User: How does this 90-residue minibinder sit on its target, a deoxyribonuclease from Campylobacterales, or possibly one domain of it?

Target: MIKSDLYAPRNEYTKKGKINQRIKRIEWEHIMPAQNFGKHLPCWKEGGRKACKNDPTFAKMEADKQNLVPAIGEINGDRSNFRYAEAPTNLKYTQYGNCKVYTDFKAKRFYPANYSKGWIARSYLYMSKTYNIKLSDQERKLMEAWDKQYPMDEKEKRIRELL

Starting design: MKVSKEEMKLYAEVLKEFLDEDDLPDGSYVDLAVPAGDDGEPDDDDPIAFLYRKNGKIKIAVGPIKKEKKMLKRVEEILESDDDEDDLDF

A model of the two together, with the target as the first chain:
Amino acid sequence: MIKSDLYAPRNEYTKKGKINQRIKRIEWEHIMPAQNFGKHLPCWKEGGRKACKNDPTFAKMEADKQNLVPAIGEINGDRSNFRYAEAPTNLKYTQYGNCKVYTDFKAKRFYPANYSKGWIARSYLYMSKTYNIKLSDQERKLMEAWDKQYPMDEKEKRIRELL
Amino acid sequence: MKVSKEEMKLYAEVLKEFLDEDDLPDGSYVDLAVPAGDDGEPDDDDPIAFLYRKNGKIKIAVGPIKKEKKMLKRVEEILESDDDEDDLDF
Repeated sequence: MIKSDLYAPRNEYTKKGKINQRIKRIEWEHIMPAQNFGKHLPCWKEGGRKACKNDPTFAKMEADKQNLVPAIGEINGDRSNFRYAEAPTNLKYTQYGNCKVYTDFKAKRFYPANYSKGWIARSYLYMSKTYNIKLSDQERKLMEAWDKQYPMDEKEKRIRELL
Repeated sequence: MKVSKEEMKLYAEVLKEFLDEDDLPDGSYVDLAVPAGDDGEPDDDDPIAFLYRKNGKIKIAVGPIKKEKKMLKRVEEILESDDDEDDLDF
């Protein structure tokens, strides 16, 4: 989720030396990545995401706004399809200015800010229940813990009713 | 993910609810775009939106990426003037 006043870019320039267009641009991010909700579909097994573009089950999941949040474009791109995790003890948040998120490219994990954890958890549990998507034991335990630790506030309730 | 102009307008309207004064101060703007992904980069006909706050209210300008510079110029003119425009559709 957005805290753009705390954010500074990790990479201001692309590899070709041009301004990175995704810094401070807002993108609607899939909380559960398309690979996670789609990879077990027959269309995905036959031809990946491209083969699923006209599949009605995939289209419904992809457009489900309960699984979409606004994010800073650079951070969304850096996360890619990485799974969420708790940050390691004593992690130094060096990537995005004062924004307390971290993309761990070595572990292929994304460590979200505390204020996002409840929303993330509820979106994962919603997607799992609604579309019968199996979560690993570790992932389910994490999401259930975050759901309990960070209960839905009135802002989240109001926004989710608009979705 | 492919997004129509009408879908971008809806995404922008919901985005207003996420943007407090710290995220979008009065007199400033942000742009909202379709993310790059496995489908490739957005093309010039894909929609883009600008959200800007003026006099405590967030307004939306939406149109195709190919018109991005024209849209931004208009948003900047509105922010520098006494104008109080409705949402814009390019």

Model: All structures and binding outcomes here are computed predictions, with no assay behind them. The binder's first helix lays Y11, V14, L15 and F18 on a largely hydrophobic target surface that includes W28, P70 and I159. Binder strand residues 30 to 33 run beside the target strand carrying I26, joined by backbone hydrogen bonds. An acidic binder loop, with D22 and D23, lies near target D5.

Each variant is made from the best design so far and compared with it, and its edits carry forward only if it ranks higher.

User: What does M1->Q/A33->K do?

Model: Binder M1, in a loop, rests on target E62, while A33 touches target R25 and pairs with the I26 backbone. Predicted binding is weaker. Q1 only grazes the target, and K33 keeps the pairing but sets a positive charge beside R25. Repulsion and lost packing may both contribute.

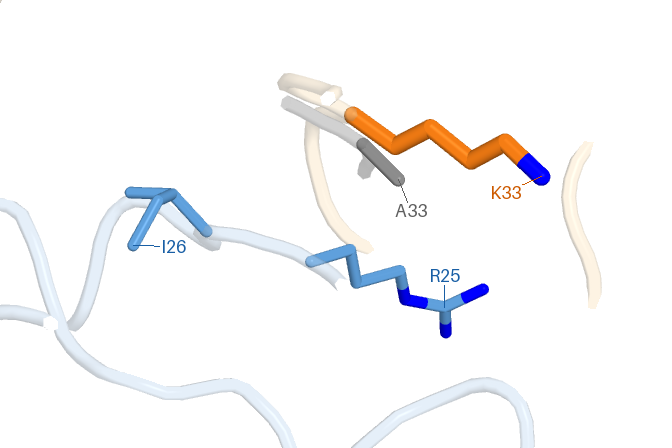
A33->K near target R25 and I26, with the old side chain gray, the new one orange and target residues blue. Each close-up shows one of several predicted models, with close polar atoms joined by dashes; only those that persist from model to model count as bonds in the text.

User: And D23->F/L32->D?

Model: Binder D23 touches target I2 and hydrogen-bonds to S4, and L32 lies against target I26 and W28. The pair is predicted to be neutral. F23 contacts target I2, S4 and I26, while D32 trades its packing for a hydrogen bond to W28. A gain at one site could mask a loss at the other.

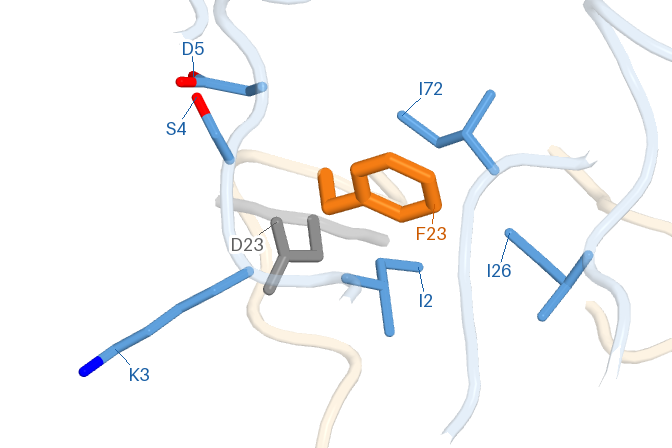
D23->F among target I2, S4, D5 and I26.

User: What about E17->W/D31->L?

Model: Both binder acids form salt bridges, E17 with target R158 and D31 with target R25. Predicted affinity rises, and both edits carry forward. W17 lies across target R158, I159 and L162, with a backbone hydrogen bond to K155. L31 keeps the R25 packing and strand pairing. Nonpolar contact may outweigh the lost bridges, though neither edit is isolated.

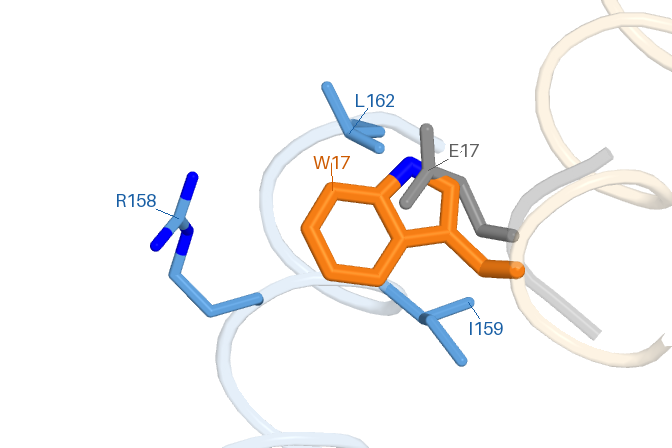
E17->W beside target R158, I159 and L162.

User: How does Y11->I/F18->V fare?

Model: Binder Y11 meets target W28, K65 and L68, and F18 nestles among target M1, P70, W119 and I159. The modelled interaction gets much weaker. I11 retains only W28 and V18 only I159, and neighboring helix residues lose contacts too. The smaller side chains probably leave this surface underfilled.

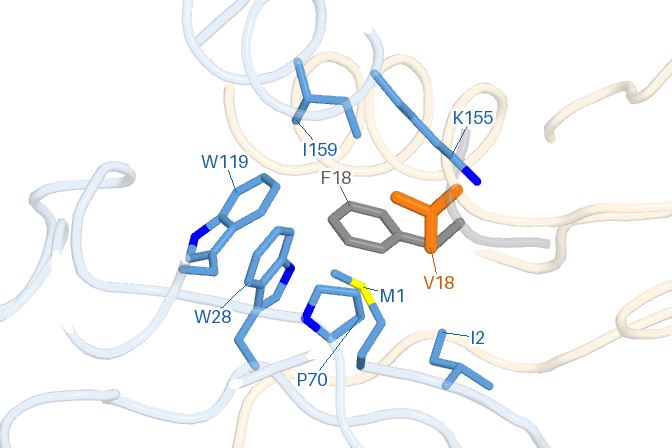
F18->V among target M1, P70, W119 and I159.

User: And M1->E/F18->I?

Model: Binder M1 now touches target E62 and L68, while F18 occupies its hydrophobic site. Predicted affinity falls. E1 hardly reaches E62. I18 adds target W28 and a backbone hydrogen bond to K155 but loses W119, so it may be an incomplete substitute for the ring.

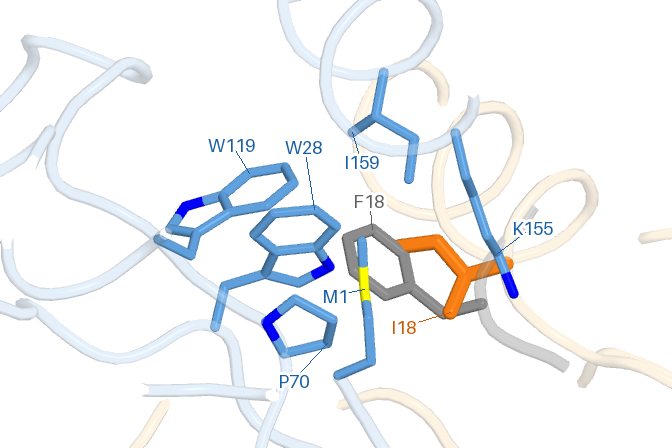
F18->I with target W28, P70, W119 and K155.

User: What if the pair is E7->Y/F18->I?

Model: Binder E7, on the first helix, only brushes target K65, whereas F18 is well surrounded. This is predicted to be deleterious. Y7 finds no lasting partner, and I18 keeps target P70 and I159 but loses M1 and W119. Losing phenylalanine is the likely cost, though it is not changed alone.

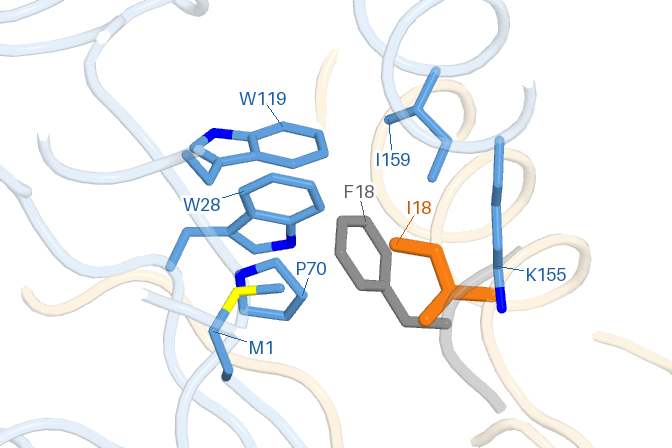
F18->I near target M1, P70, W119 and I159.

User: What happens with W17->E/A33->V?

Model: Binder W17 covers target R158, I159 and L162, and A33 pairs with the backbone of target I26 and W28. Predicted binding is stronger, making this the best design so far. E17 regains the R158 salt bridge, and V33 adds packing against target R25. Valine's preference for strands may help, and tryptophan at 17 appears dispensable.

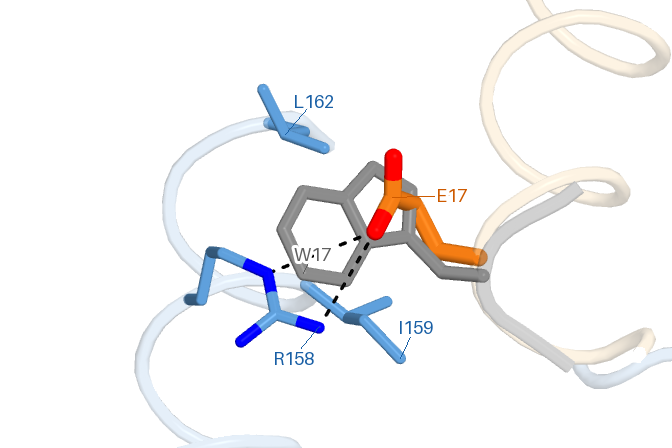
W17->E beside target R158, I159 and L162.

User: And P35->T/D38->N?

Model: In a binder loop, P35 skims target E27 and W28, and D38 forms a salt bridge with target R49. Predicted affinity is essentially unchanged. T35 touches and hydrogen-bonds to E27, while N38 loses the bridge, so the effects may cancel.

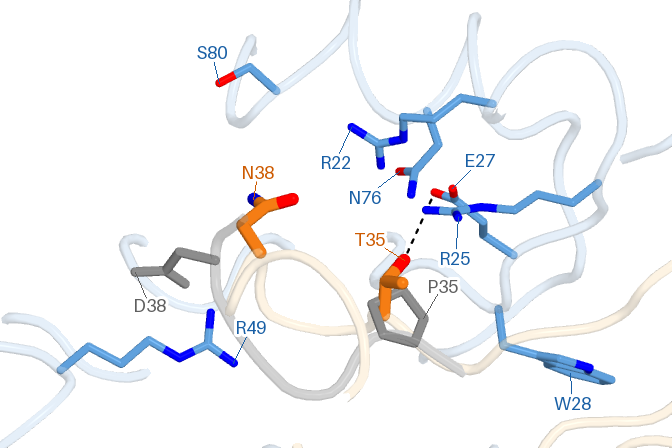
P35->T/D38->N with target E27, W28 and R49.

User: What does D22->R/G40->K do?

Model: Binder D22 sits against the like-charged target D5, and the loop backbone at G40 hydrogen-bonds to target R25. The edits are predicted to be tolerated, without gain. R22 forms a salt bridge with D5, but K40 has no stable contact, perhaps offsetting the better charge match.

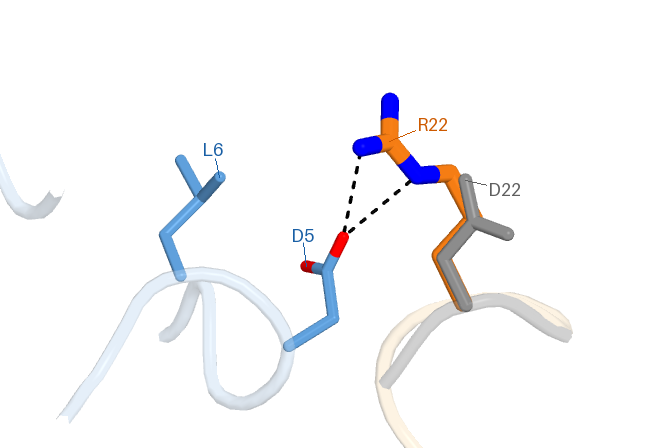
D22->R near target D5 and L6.

User: How about Y11->M/L32->V?

Model: Binder Y11 contacts target W28, K65 and L68, and L32 contacts target I26 and W28. The modelled interaction stays about the same. M11 loses L68 and V32 loses W28, while binder E7 gains a salt bridge to K65. Both replacements are hydrophobic, which plausibly preserves enough packing.

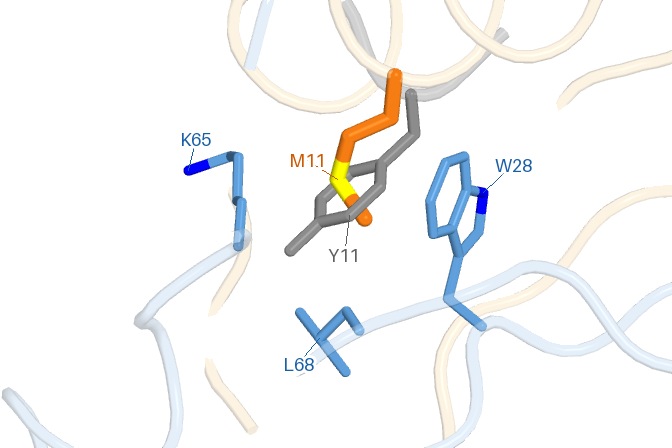
Y11->M against target W28, K65 and L68.

User: And Y11->F/L32->D?

Model: Binder Y11 and L32 both lean on target W28, with L32 also covering I26. Predicted affinity falls sharply. F11 keeps target W28 and K65. D32 makes backbone hydrogen bonds and a salt bridge to target R25, but loses leucine's packing. A charge in this nonpolar spot is probably costly. The same edit is tolerated alongside D23->F, however, so context seems to matter.

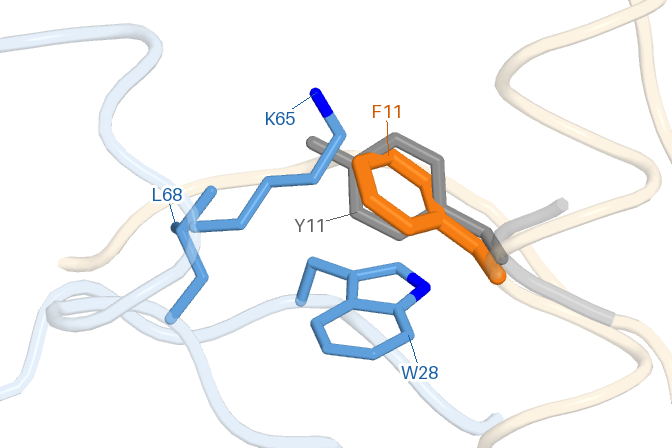
Y11->F beside target W28, K65 and L68.

User: What follows from V14->A/L15->E?

Model: Binder V14 touches target W28 and L163, and L15 rests on target I26 and P70. The pair is predicted to be damaging. A14 keeps both partners, while E15 retains P70 and hydrogen-bonds to W28 but loses I26. That bond may not repay the cost of partly burying a carboxylate.

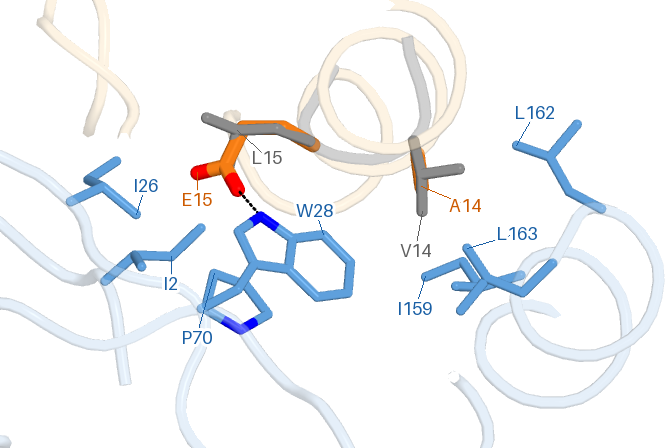
V14->A/L15->E among target I26, W28, P70 and L163.

User: And Y11->Q/D23->L?

Model: Binder Y11 spans target W28, K65 and L68, and D23 hydrogen-bonds to target S4. The modelled interaction gets weaker. Q11 touches and hydrogen-bonds to W28 alone. L23 meets target I2 and K3 and keeps a backbone bond to S4. Polar glutamine may cover the surface too poorly.

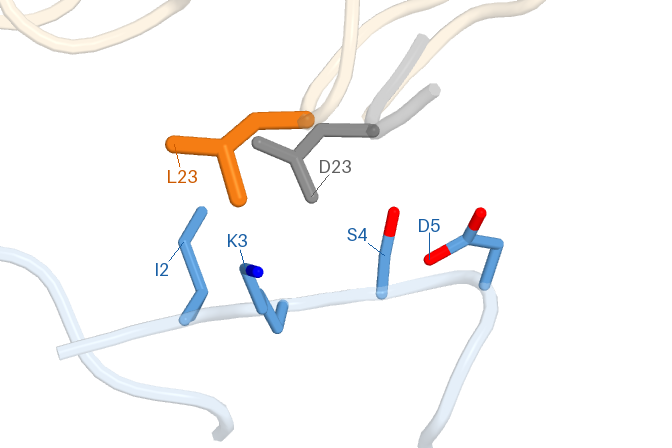
D23->L alongside target I2, K3, S4 and D5.

User: What about L32->E/V33->I?

Model: Binder L32 covers target I26 and W28, while V33 pairs with their backbone and touches target R25. Predicted binding is far weaker. E32 forms a salt bridge with R25 and a backbone bond to I26, but I33 loses its pairing and scarcely reaches W28. The strand seems to shift, perhaps because the acid suits leucine's site poorly.

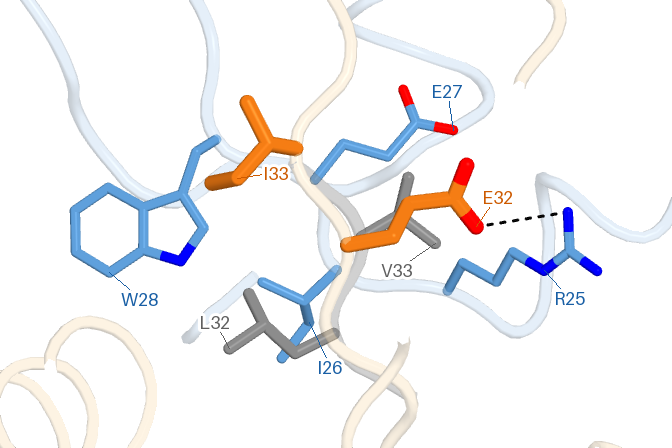
L32->E/V33->I near target R25, I26 and W28, with the old binder overlaid on the new pose.

User: How does D22->S/V30->I compare?

Model: Binder D22 lies against target D5, and V30 against target I26. Predicted affinity holds about level. Both replacements keep those contacts, and serine removes the like-charge pairing. Together with D22->R, this suggests that repulsion at position 22 matters little.

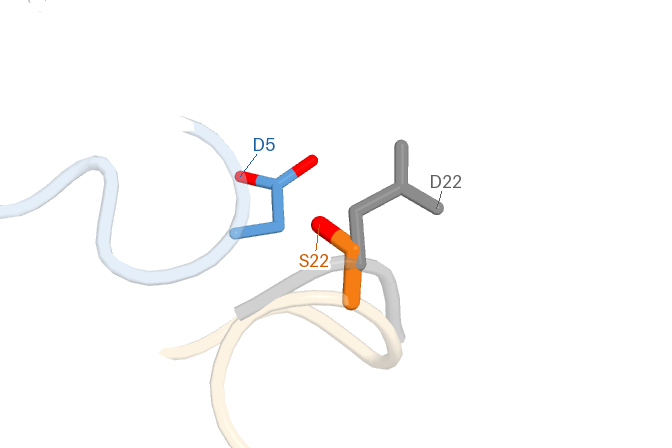
D22->S next to target D5.

User: And Y11->L/D23->S?

Model: Binder Y11 touches target W28, K65 and L68, and D23 bonds to target S4 close to the acidic D5. This is predicted to be beneficial, and both edits carry forward. L11 loses L68 but keeps W28 and K65, adding a backbone hydrogen bond to W28. S23 retains a backbone bond to S4 without the charge. A better helix fit, less repulsion or both could be responsible.

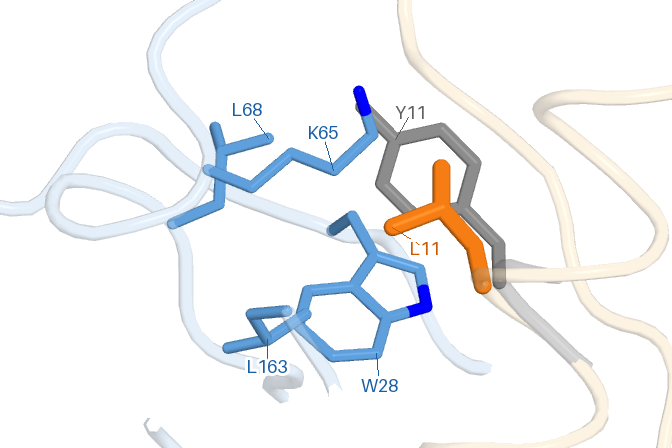
Y11->L among target W28, K65, L68 and L163.

User: What does V14->M/F18->L do?

Model: Binder V14 meets target W28 and L163, and F18 now touches target M1, I2, P70, W119 and I159. Predicted binding is weaker. M14 extends to target I159 and L162, but L18 keeps only P70 and I159. The extra reach apparently cannot make up for the missing ring.

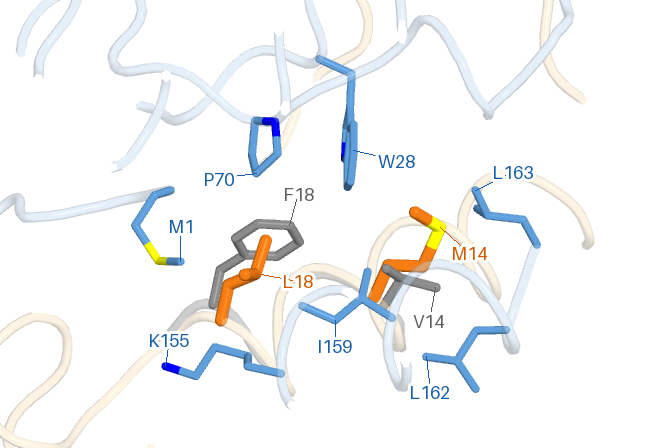
V14->M/F18->L with target W28, P70, I159 and L162.

User: And V14->L/L15->I?

Model: Binder V14 sits on target W28 and L163, and L15 on target I26 and P70. The pair is predicted to be strongly deleterious. L14 adds target K65 and L162, I15 swaps I26 for W28, and binder E17 loses a backbone bond to target K155. Altered side-chain shapes may unsettle the helix, but the contacts do not explain so large a drop.

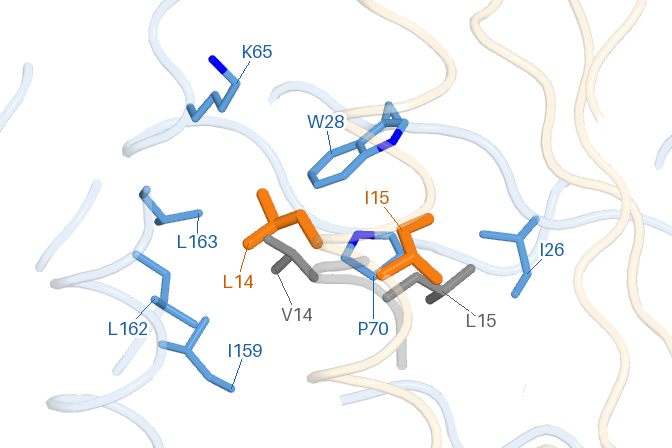
V14->L/L15->I among target I26, W28, K65 and P70.

User: Which design ranks highest overall?

Model: It carries Y11->L/D23->S/D31->L/A33->V. Its predicted binding is much stronger than the starting design's, and its interface is modelled with confidence.

Final design: MKVSKEEMKLLAEVLKEFLDEDSLPDGSYVLLVVPAGDDGEPDDDDPIAFLYRKNGKIKIAVGPIKKEKKMLKRVEEILESDDDEDDLDF

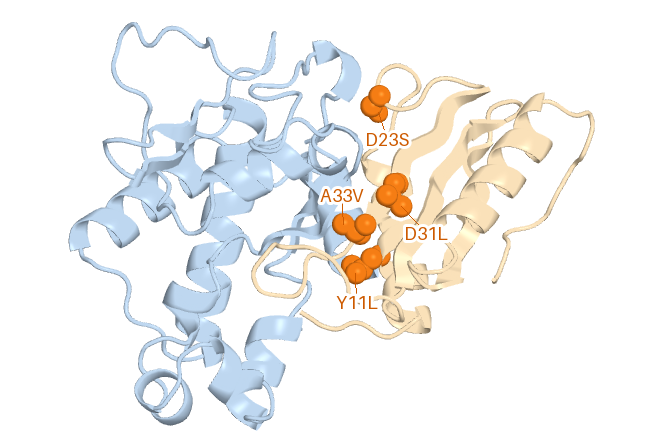
The final complex, with the target pale blue, the binder pale orange and side chains that differ from the start as orange spheres.

User: What does this target want from a binder?

Model: The predictions favor a hydrophobic helix face beside a paired strand, though edits made in pairs leave individual preferences uncertain.

On the binder helix, they favor phenylalanine at 18, reaching target P70, W119 and I159. Every variant with a smaller aliphatic residue there ranks lower. Leucine at 11 suits target W28 and K65, with tyrosine and methionine also workable. V14 and L15 appear best left alone, and E17 complements target R158.

On the binder strand, they favor nonpolar L31, L32 and V33, with position 32 covering target I26 and W28 and its neighbors supplying backbone hydrogen bonds. In the binder loop, a small neutral residue at 23 fits near target S4 and D5, while position 22 is permissive.

The predictions argue against acids at binder positions 15 and 32, glutamine at 11, and a positive charge at 33 beside target R25. They give no support to trading hydrophobic packing at 15 or 32 for a new salt bridge or hydrogen bond.